# Substitutions in a minibinder against ArlR

The target is the response regulator ArlR from Fusobacteriia.

Target sequence: MKVLVVEDDLEIQALINYYFTKEGYKVTVASDGLEGLKYLKKDKHELIILDLMLPNLDGINFTKIVKEMEDEYGTPYIVMLTAKTEVEDVLKGLEIGADDYMKKPFDPRELLLRGKKLLNQQEKNKKIRNRFLDLEIDEDKHLVTNNGEEVELSKKEYDLLLLLVKNKGIVVSREKILDKVWGSNYYSGDRTVDVYISKLREKIPFLTECIKTVKGVGYRLEEKR

Starting binder: MSEEEFFKKLIEIIKEIREEAKGLSPEERKRIQAVLARLFLVVLANSKDRRGARRMYRVIIDI

Backbone model:
């Protein structure tokens, strides 16, 4: 599991790095918000320890960007470090998507325990999110199994299936599918999505009953009734 | 002006900024990115077209 520390104070950086590395976590350190975003783009991190007062890009704006750009940054847990003590400031941080908050100065042992609790929660949520009936998706191995048997998918088929499974029960528009699976430089329209849905149904037959076409909108993965 | 046309024009301008920034130091590019990232958040908060806004961001972070 990887932890990103975004903090411009070198002594605080070193302190957090020491405690988390000692517990076996891989720690990446960034001295400003833009550097932090650069590291998040290169590699997934499960937890971010984030100072609110950063040069170039402050912690509030950093959090808003990370929460908006899930394709680039994933869904890491965010613990904010702040000297701000007002209830309204703390509530604002939590409203924009922080998962926990710690006042400076802080006890690094307490920070470690709070981080570990969130990381355990991340593992549980990942397992729930990546499962649908007997279908399981292991993102680390890029592996899809149906009832324990491996299913071979192309990259686009895999990305589409993962998107549907992560959004089970919710309509995913053709536009969102194109954006998430094909990205900003796609050349084709909504029909491409329909072709790949058909390919998934062909390779995983029970999905014929579970992938519902929402006419004029998109697709929804739901349990058969 | 449609939001699609609006974002196309913004993206073109940001791409021009990216080209002009190629001669600048990494620190100067960071400052430009910081300003444009704040602009992105303002635009995002005032737009219904989140896909267009995300496209805008992807150009900004590539500067």
């Amino acid at each position: 599991m990887k932890v990103l520390v975004v903090e411009d104070d070198l002594e605080i950086q070193a302190l957090i790095n020491y405690y988390f590395t000692k517990e076996g976590y891989k720690v990446t350190v960034a001295s400003d918000g833009l550097e932090g975003l650069k590291y998040l783009k290169k590699d997934k991190h499960e937890l971010i320890i984030l100072d609110l007062m950063l040069p170039n890009l402050d912690g509030i704006n950093f959090t808003k960007i990370v929460k908006e750009m899930e394709d680039e940054y994933g869904t890491p847990y965010i613990v904010m470090l702040t000297a701000k003590t007002e209830v309204e400031d703390v509530l604002k941080g939590l409203e924009i998507g922080a998962d926990d908050y710690m006042k400076k100065p802080f006890d690094p042992r307490e920070l470690l325990l709070r981080g570990k609790k969130l990381l355990n929660q991340q593992e549980k949520n990942k397992k729930i999110r990546n499962r649908f009936l007997d279908l399981e998706i292991d993102e680390d191995k890029h592996l899809v199994t149906n009832n324990g048997e491996e299913v071979e998918l192309s990259k686009k088929e895999y990305d589409l299936l993962l998107l549907l499974v992560k959004n089970k029960g919710i309509v995913v528009s053709r536009e969102k599918i194109l954006d998430k699976v094909w990205g900003s430089n796609y050349y084709s329209g909504d029909r491409t999505v329909d072709v790949y849905i058909s390919k998934l149904r062909e390779k995983i037959p029970f999905l014929t009953e579970c992938i519902k076409t929402v006419k004029g909108v998109g697709y929804r993965l739901e349990e058969k009734r | 002006m449609s939001e699609e046309e609006f974002f196309k024009k913004l993206i073109e301008i940001i791409k021009e900024i990216r080209e002009e920034a190629k001669g600048l130091s990494p620190e100067e590019r960071k400052r430009i990115q910081a300003v444009l990232a704040r602009l992105f958040l303002v635009v995002l908060a005032n737009s219904k077209d989140r896909r267009g806004a995300r496209r805008m961001y992807r150009v900004i972070i590539d500067i």

Every structure and outcome here reflects a computed prediction of the interface, and none comes from a laboratory measurement.

## Helix 3 and the target's Met69

What happens when binder helix 3 changes arginine 51 to tyrosine, arginine 55 to lysine and arginine 58 to lysine?

Result: The variant ranks worse, so the starting design remains the incumbent, the best so far. Lys58 still lies against target Met69 and Glu72 but lacks arginine's salt bridge to Glu72, a plausible cost of the shorter side chain. Tyr51 gains a hydrogen bond to target Asp179, while position 55 makes no lasting contact either way.

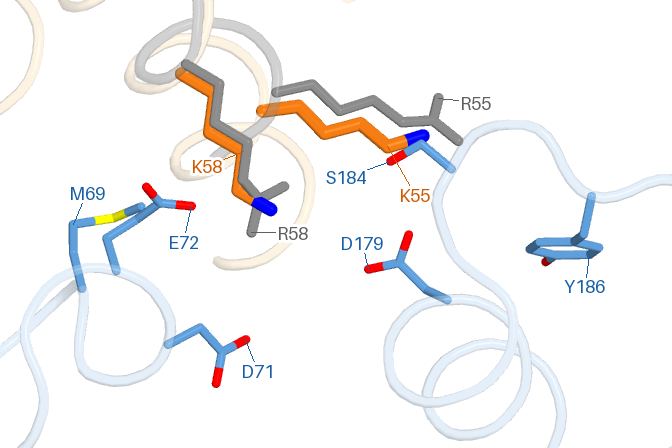
Arginines 58 and 55 to lysine near target Met69, Glu72 and Asp179, with old side chains gray, new ones orange and target residues blue. The close-ups each come from a single predicted structure, whose polar contacts are dashed; the description keeps to bonds found in a majority of the models.

What about tyrosine 57 to phenylalanine and isoleucine 61 to methionine, on the same helix?

Result: Predicted affinity rises, and this variant becomes the incumbent. Phe57 gives up a hydrogen bond to target Tyr73 but stays against Ile65, Met69 and Tyr73, a largely nonpolar patch that should suit a plain ring. The longer Met61 reaches target Leu34 and Lys38 as well as Leu37, while binder Gln33 leaves target Leu34. Either substitution could supply the gain.

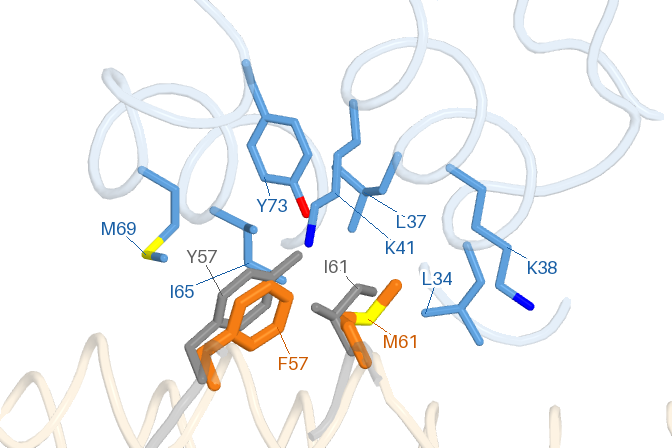
Tyrosine 57 to phenylalanine and isoleucine 61 to methionine, among target Leu34, Leu37, Ile65, Met69 and Tyr73.

## Helix 2 and the surface from target Asp32 to Glu68

How does the binder fare with lysine 30 to arginine and arginine 38 to tyrosine in helix 2?

Result: The pair is expected to hurt and is dropped. Lys30 forms a salt bridge with target Asp32 and rests on Leu34 and Asn56, whereas Arg30 only grazes them. Position 38 stays marginal, and binder Leu41 gains contact with target Lys64. The loosening around position 30 may matter in this combination.

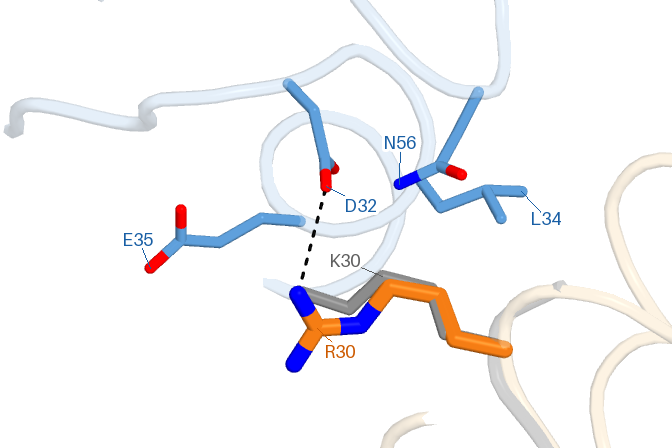
Lysine 30 to arginine, beside target Asp32, Leu34 and Asn56.

What follows from phenylalanine 40 to tryptophan in helix 2, with methionine 61 back to isoleucine?

Result: The ranking is about the same, and the incumbent stays. The larger Trp40 extends from target Ile65 to Glu68 and Met69, while Ile61 loses methionine's close packing. Binder Gln33 and Leu41 pick up target Leu34 and Lys64, respectively. Gains and losses may cancel, or may all be minor.

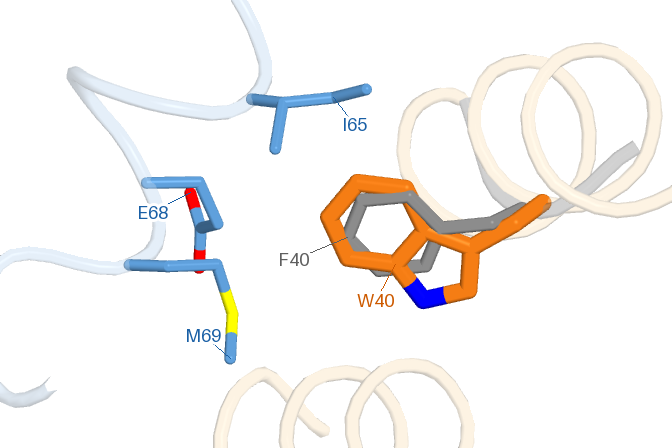
Phenylalanine 40 to tryptophan, overlaid at target Ile65, Glu68 and Met69.

What comes of leucine 41 to phenylalanine and leucine 44 to valine in helix 2, plus phenylalanine 57 to methionine?

Result: Predicted affinity falls sharply, and none is kept. Phe41 adds target Lys64 to its contacts with Asn61 and Ile65, but the shorter Val44 no longer reaches target Glu68. Met57 loses target Tyr73, and binder Arg58 slips off target Met69. Thinner packing is a possible cause, though no substitution can be singled out.

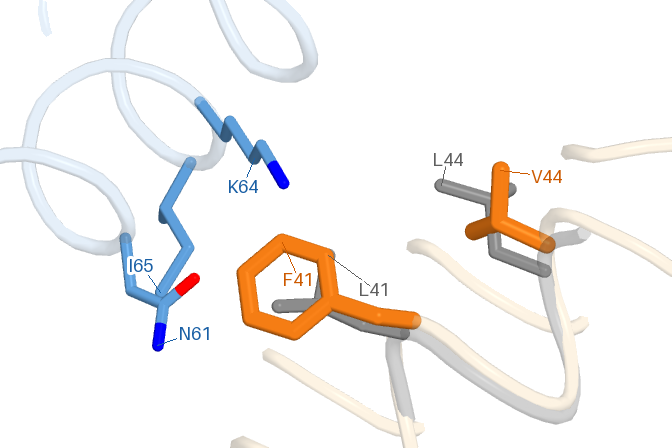
Leucine 41 to phenylalanine and leucine 44 to valine, overlaid near target Asn61, Lys64 and Ile65.

How do phenylalanine 40 to tryptophan, leucine 41 to valine and methionine 61 to alanine fare together?

Result: They are predicted to be tolerated, without displacing the incumbent. Trp40 again spans target Ile65, Glu68 and Met69. Val41 keeps target Asn61 and trades Ile65 for Lys64, while Ala61 merely brushes target Tyr73. Methionine's packing therefore seems dispensable, at least alongside Trp40.

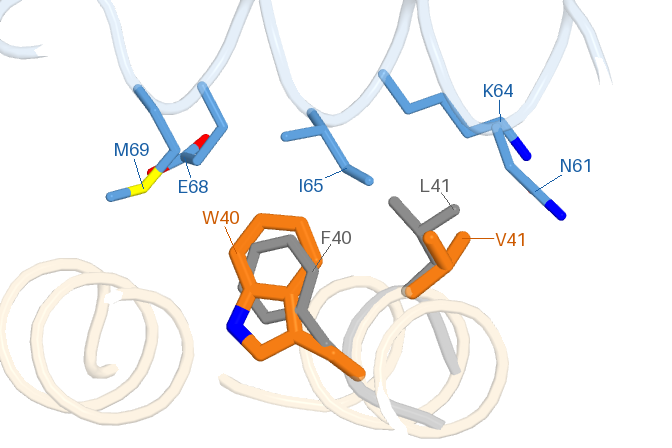
Phenylalanine 40 to tryptophan and leucine 41 to valine, overlaid along target Asn61, Lys64, Ile65, Glu68 and Met69.

What if helix 2 changes alanine 34 to leucine, alanine 37 to isoleucine and arginine 38 to tyrosine?

Result: The variant ranks better, and all three substitutions enter the incumbent. Binder Leu34 keeps alanine's contact with target Asn56 and also reaches the target's own Leu34. Tyr38, replacing a loosely placed arginine, hydrogen-bonds to the backbone of target Asn56 and lies against Leu57. Position 37 remains peripheral, and binder Phe40 eases away from target Ile65. Tyr38 makes neither contact in the earlier Arg30 variant, so its fit appears to depend on its neighbors.

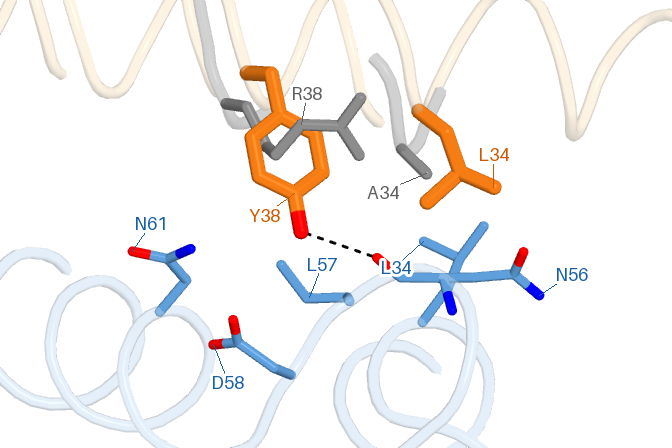
Alanine 34 to leucine and arginine 38 to tyrosine, by target Leu34, Asn56 and Leu57.

What is the effect of glutamate 16 to arginine in helix 1, with tyrosine 38 to glutamine and asparagine 46 to arginine in helix 2?

Result: Predicted affinity holds about level, and the incumbent stands. Positions 16 and 46 have no stable target contact before or after. Gln38 gives up target Asn56 and Leu57 and only skims Asn61, suggesting that the tyrosine's contacts are not essential.

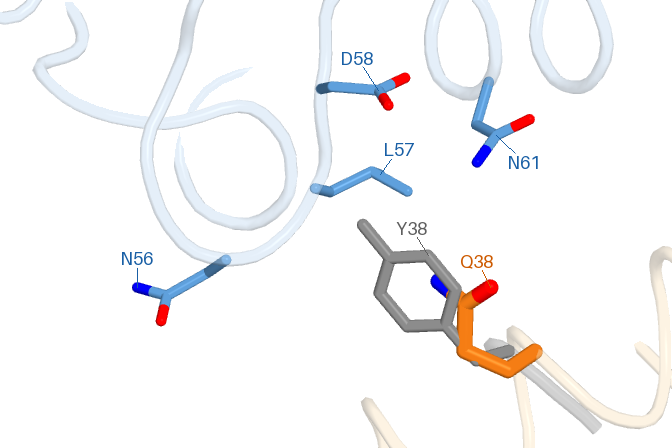
Tyrosine 38 to glutamine, near target Asn56, Leu57 and Asn61.

## The acidic target residues and their surroundings

Where do leucine 34 to asparagine and, in helix 3, arginine 54 to histidine leave the binder?

Result: The pair is predicted to be damaging and is discarded. His54 still touches target Glu68 and Met69 and hydrogen-bonds to Glu68, but arginine's salt bridge and backbone bond there are gone. Asn34 loses target Leu34, and binder Arg58 loses target Met69, although binder Gln33 and Arg51 gain target Leu34 and Glu175, respectively. Lost charge pairing, lost nonpolar packing or both could be responsible.

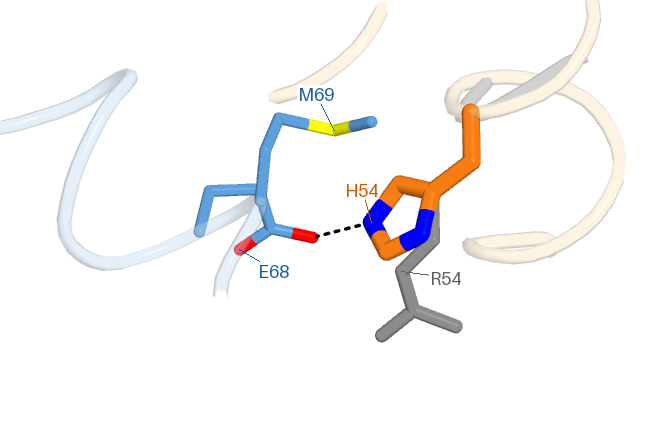
Arginine 54 to histidine, overlaid at target Glu68 and Met69.

How does lysine 30 to tyrosine perform alongside tyrosine 38 to glutamine?

Result: The variant ranks roughly even with the incumbent, which is retained. Tyr30 replaces the salt bridge to target Asp32 with a hydrogen bond, bonds to the Glu35 backbone and lies across Asp32, Leu34 and Lys38. These contacts may stand in for the charge pair. Gln38 again sits loosely, and binder Arg50 loses its packing against target Glu68.

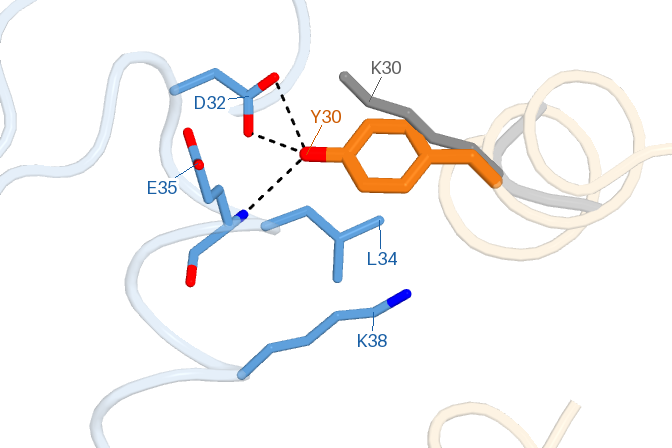
Lysine 30 to tyrosine, overlaid among target Asp32, Leu34, Glu35 and Lys38.

What do arginine 31 to glutamine and phenylalanine 40 to tryptophan do on helix 2?

Result: They are expected neither to help nor to hurt, and are not adopted. Position 31 has no regular target partner either way. Trp40 meets target Glu68, where Phe40 only grazes Ile65, but binder Leu41 loses target Ile65. Once more, a variant with the larger ring shows no net benefit.

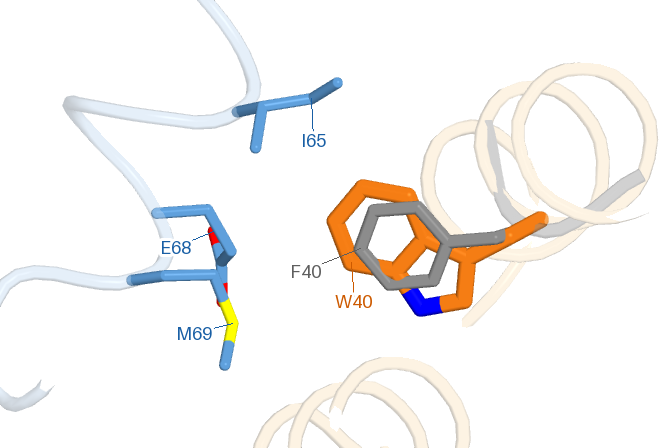
Phenylalanine 40 to tryptophan, beside target Ile65, Glu68 and Met69.

What happens with tyrosine 38 to valine, arginine 58 to asparagine and methionine 61 to serine?

Result: The variant ranks far worse and is set aside. Val38 loses the target's Asn56 loop, Asn58 loses target Met69 and the Glu72 salt bridge, and Ser61 leaves target Leu34. New hydrogen bonds join binder Asn58 and Arg55 to target Ser184, and Ser61 to target Lys41, apparently without compensating. Other variants tolerate lost contacts at 38 and 61, which casts suspicion on position 58 without proving it.

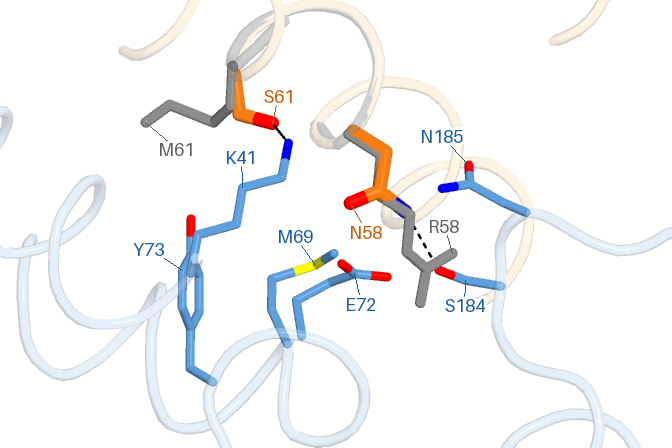
Arginine 58 to asparagine and methionine 61 to serine, overlaid near target Lys41, Met69, Glu72 and Ser184.

What about leucine 41 to phenylalanine, with arginine 50 to isoleucine and phenylalanine 57 to tyrosine in helix 3?

Result: The combination is predicted to be severely damaging, so the incumbent stays. Ile50 cannot form arginine's salt bridge to target Glu68. Binder Arg54 also loses packing there, as does Tyr38 on target Leu57. Phe41 adds target Lys64, Tyr57 regains its hydrogen bond to target Tyr73, and binder Arg51 bonds to target Tyr186. Disruption around Glu68 may outweigh these additions, or the ring at 41 may fit poorly.

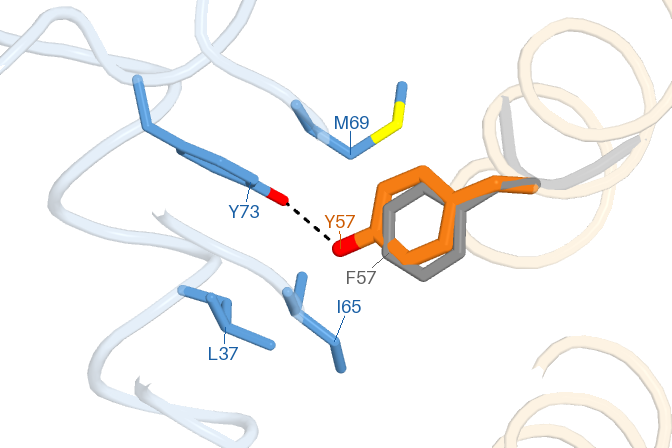
Phenylalanine 57 to tyrosine, overlaid among target Leu37, Ile65, Met69 and Tyr73.

How do lysine 30 to arginine and leucine 39 to phenylalanine, both in helix 2, compare with the incumbent?

Result: Predicted affinity is essentially unchanged, and neither is carried forward. Arg30 keeps target Leu34 but loses the Asp32 salt bridge, while position 39 stays out of regular contact. That bridge appears optional in this design.

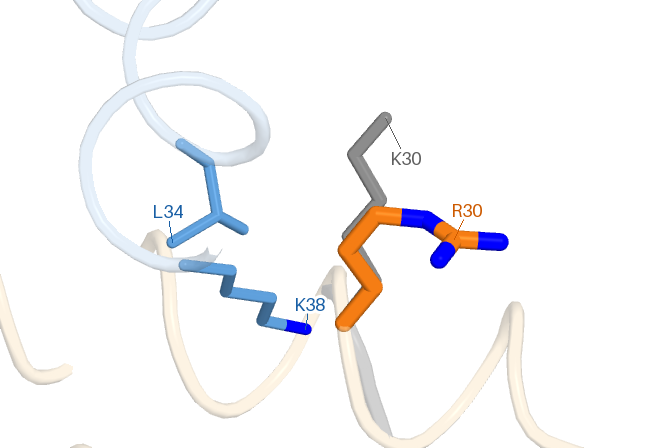
Lysine 30 to arginine, overlaid by target Leu34 and Lys38.

What follows from tyrosine 38 to asparagine, leucine 41 to asparagine and arginine 54 to tryptophan?

Result: These substitutions are expected to hurt greatly and are rejected. The binder cannot be placed reliably, so no new contacts are available to explain the drop. The replaced residues engage target Asn56, Leu57, Asn61, Ile65, Glu68 and Met69, so both packing and charge pairing probably suffer.

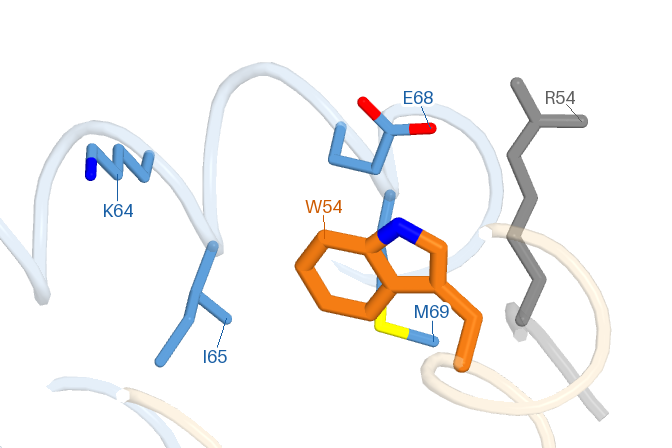
Arginine 54 to tryptophan, near target Lys64, Ile65, Glu68 and Met69.

What comes of leucine 41 to tyrosine, arginine 54 to leucine and methionine 61 to glutamine?

Result: Predicted affinity falls steeply, and the incumbent remains. The variant's placement is again too uncertain to interpret. Chemically, Leu54 cannot pair with target Glu68, Tyr41 brings bulk where leucine meets target Asn61 and Ile65, and Gln61 is more polar than the methionine against target Leu34. Any of these could contribute.

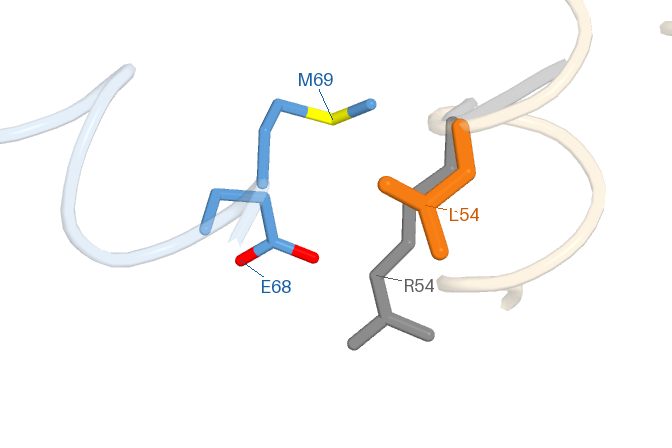
Arginine 54 to leucine, with the variant superimposed on the incumbent's pose at target Glu68 and Met69.

## The whole interface

The best design ranks better than the start and has a confidently predicted interface. It carries alanine 34 to leucine, alanine 37 to isoleucine, arginine 38 to tyrosine, tyrosine 57 to phenylalanine and isoleucine 61 to methionine.

Final binder: MSEEEFFKKLIEIIKEIREEAKGLSPEERKRIQLVLIYLFLVVLANSKDRRGARRMFRVIMDI

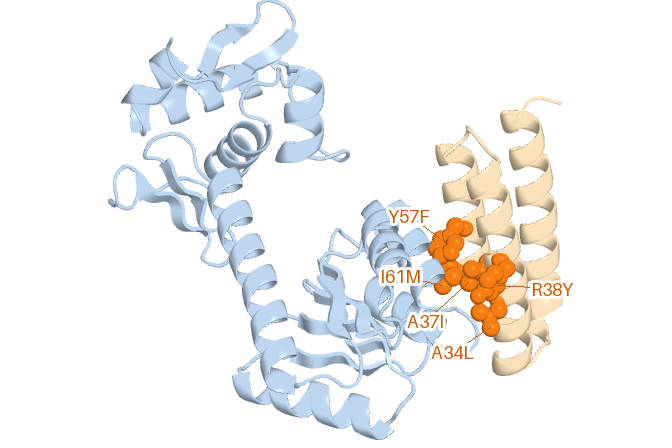
The final complex, with the target pale blue, the binder pale orange and side chains that differ from the start as orange spheres.

What does this target want from a binder?

The predictions favor nonpolar packing bordered by arginines. On helix 3, Arg50 and Arg54 pair with target Glu68, and Arg58 with target Glu72. Every variant replacing one of them ranks worse, although each also carries other substitutions. Beside them, the favored design sets Phe57 against target Ile65, Met69 and Tyr73, Leu41 against target Asn61 and Ile65, and Leu44 against target Glu68.

Near target Leu34 and the Asn56 loop, the largely nonpolar binder group of Leu34, Ile37 and Tyr38 is predicted to be advantageous. Binder positions 30, 38, 40 and 61 accept alternatives in some combinations.

The predictions argue against combinations that remove the salt-bridging arginines or put an aromatic ring at binder position 41. New hydrogen bonds to outlying target residues such as Asp179, Ser184 and Tyr186 do not rescue such variants.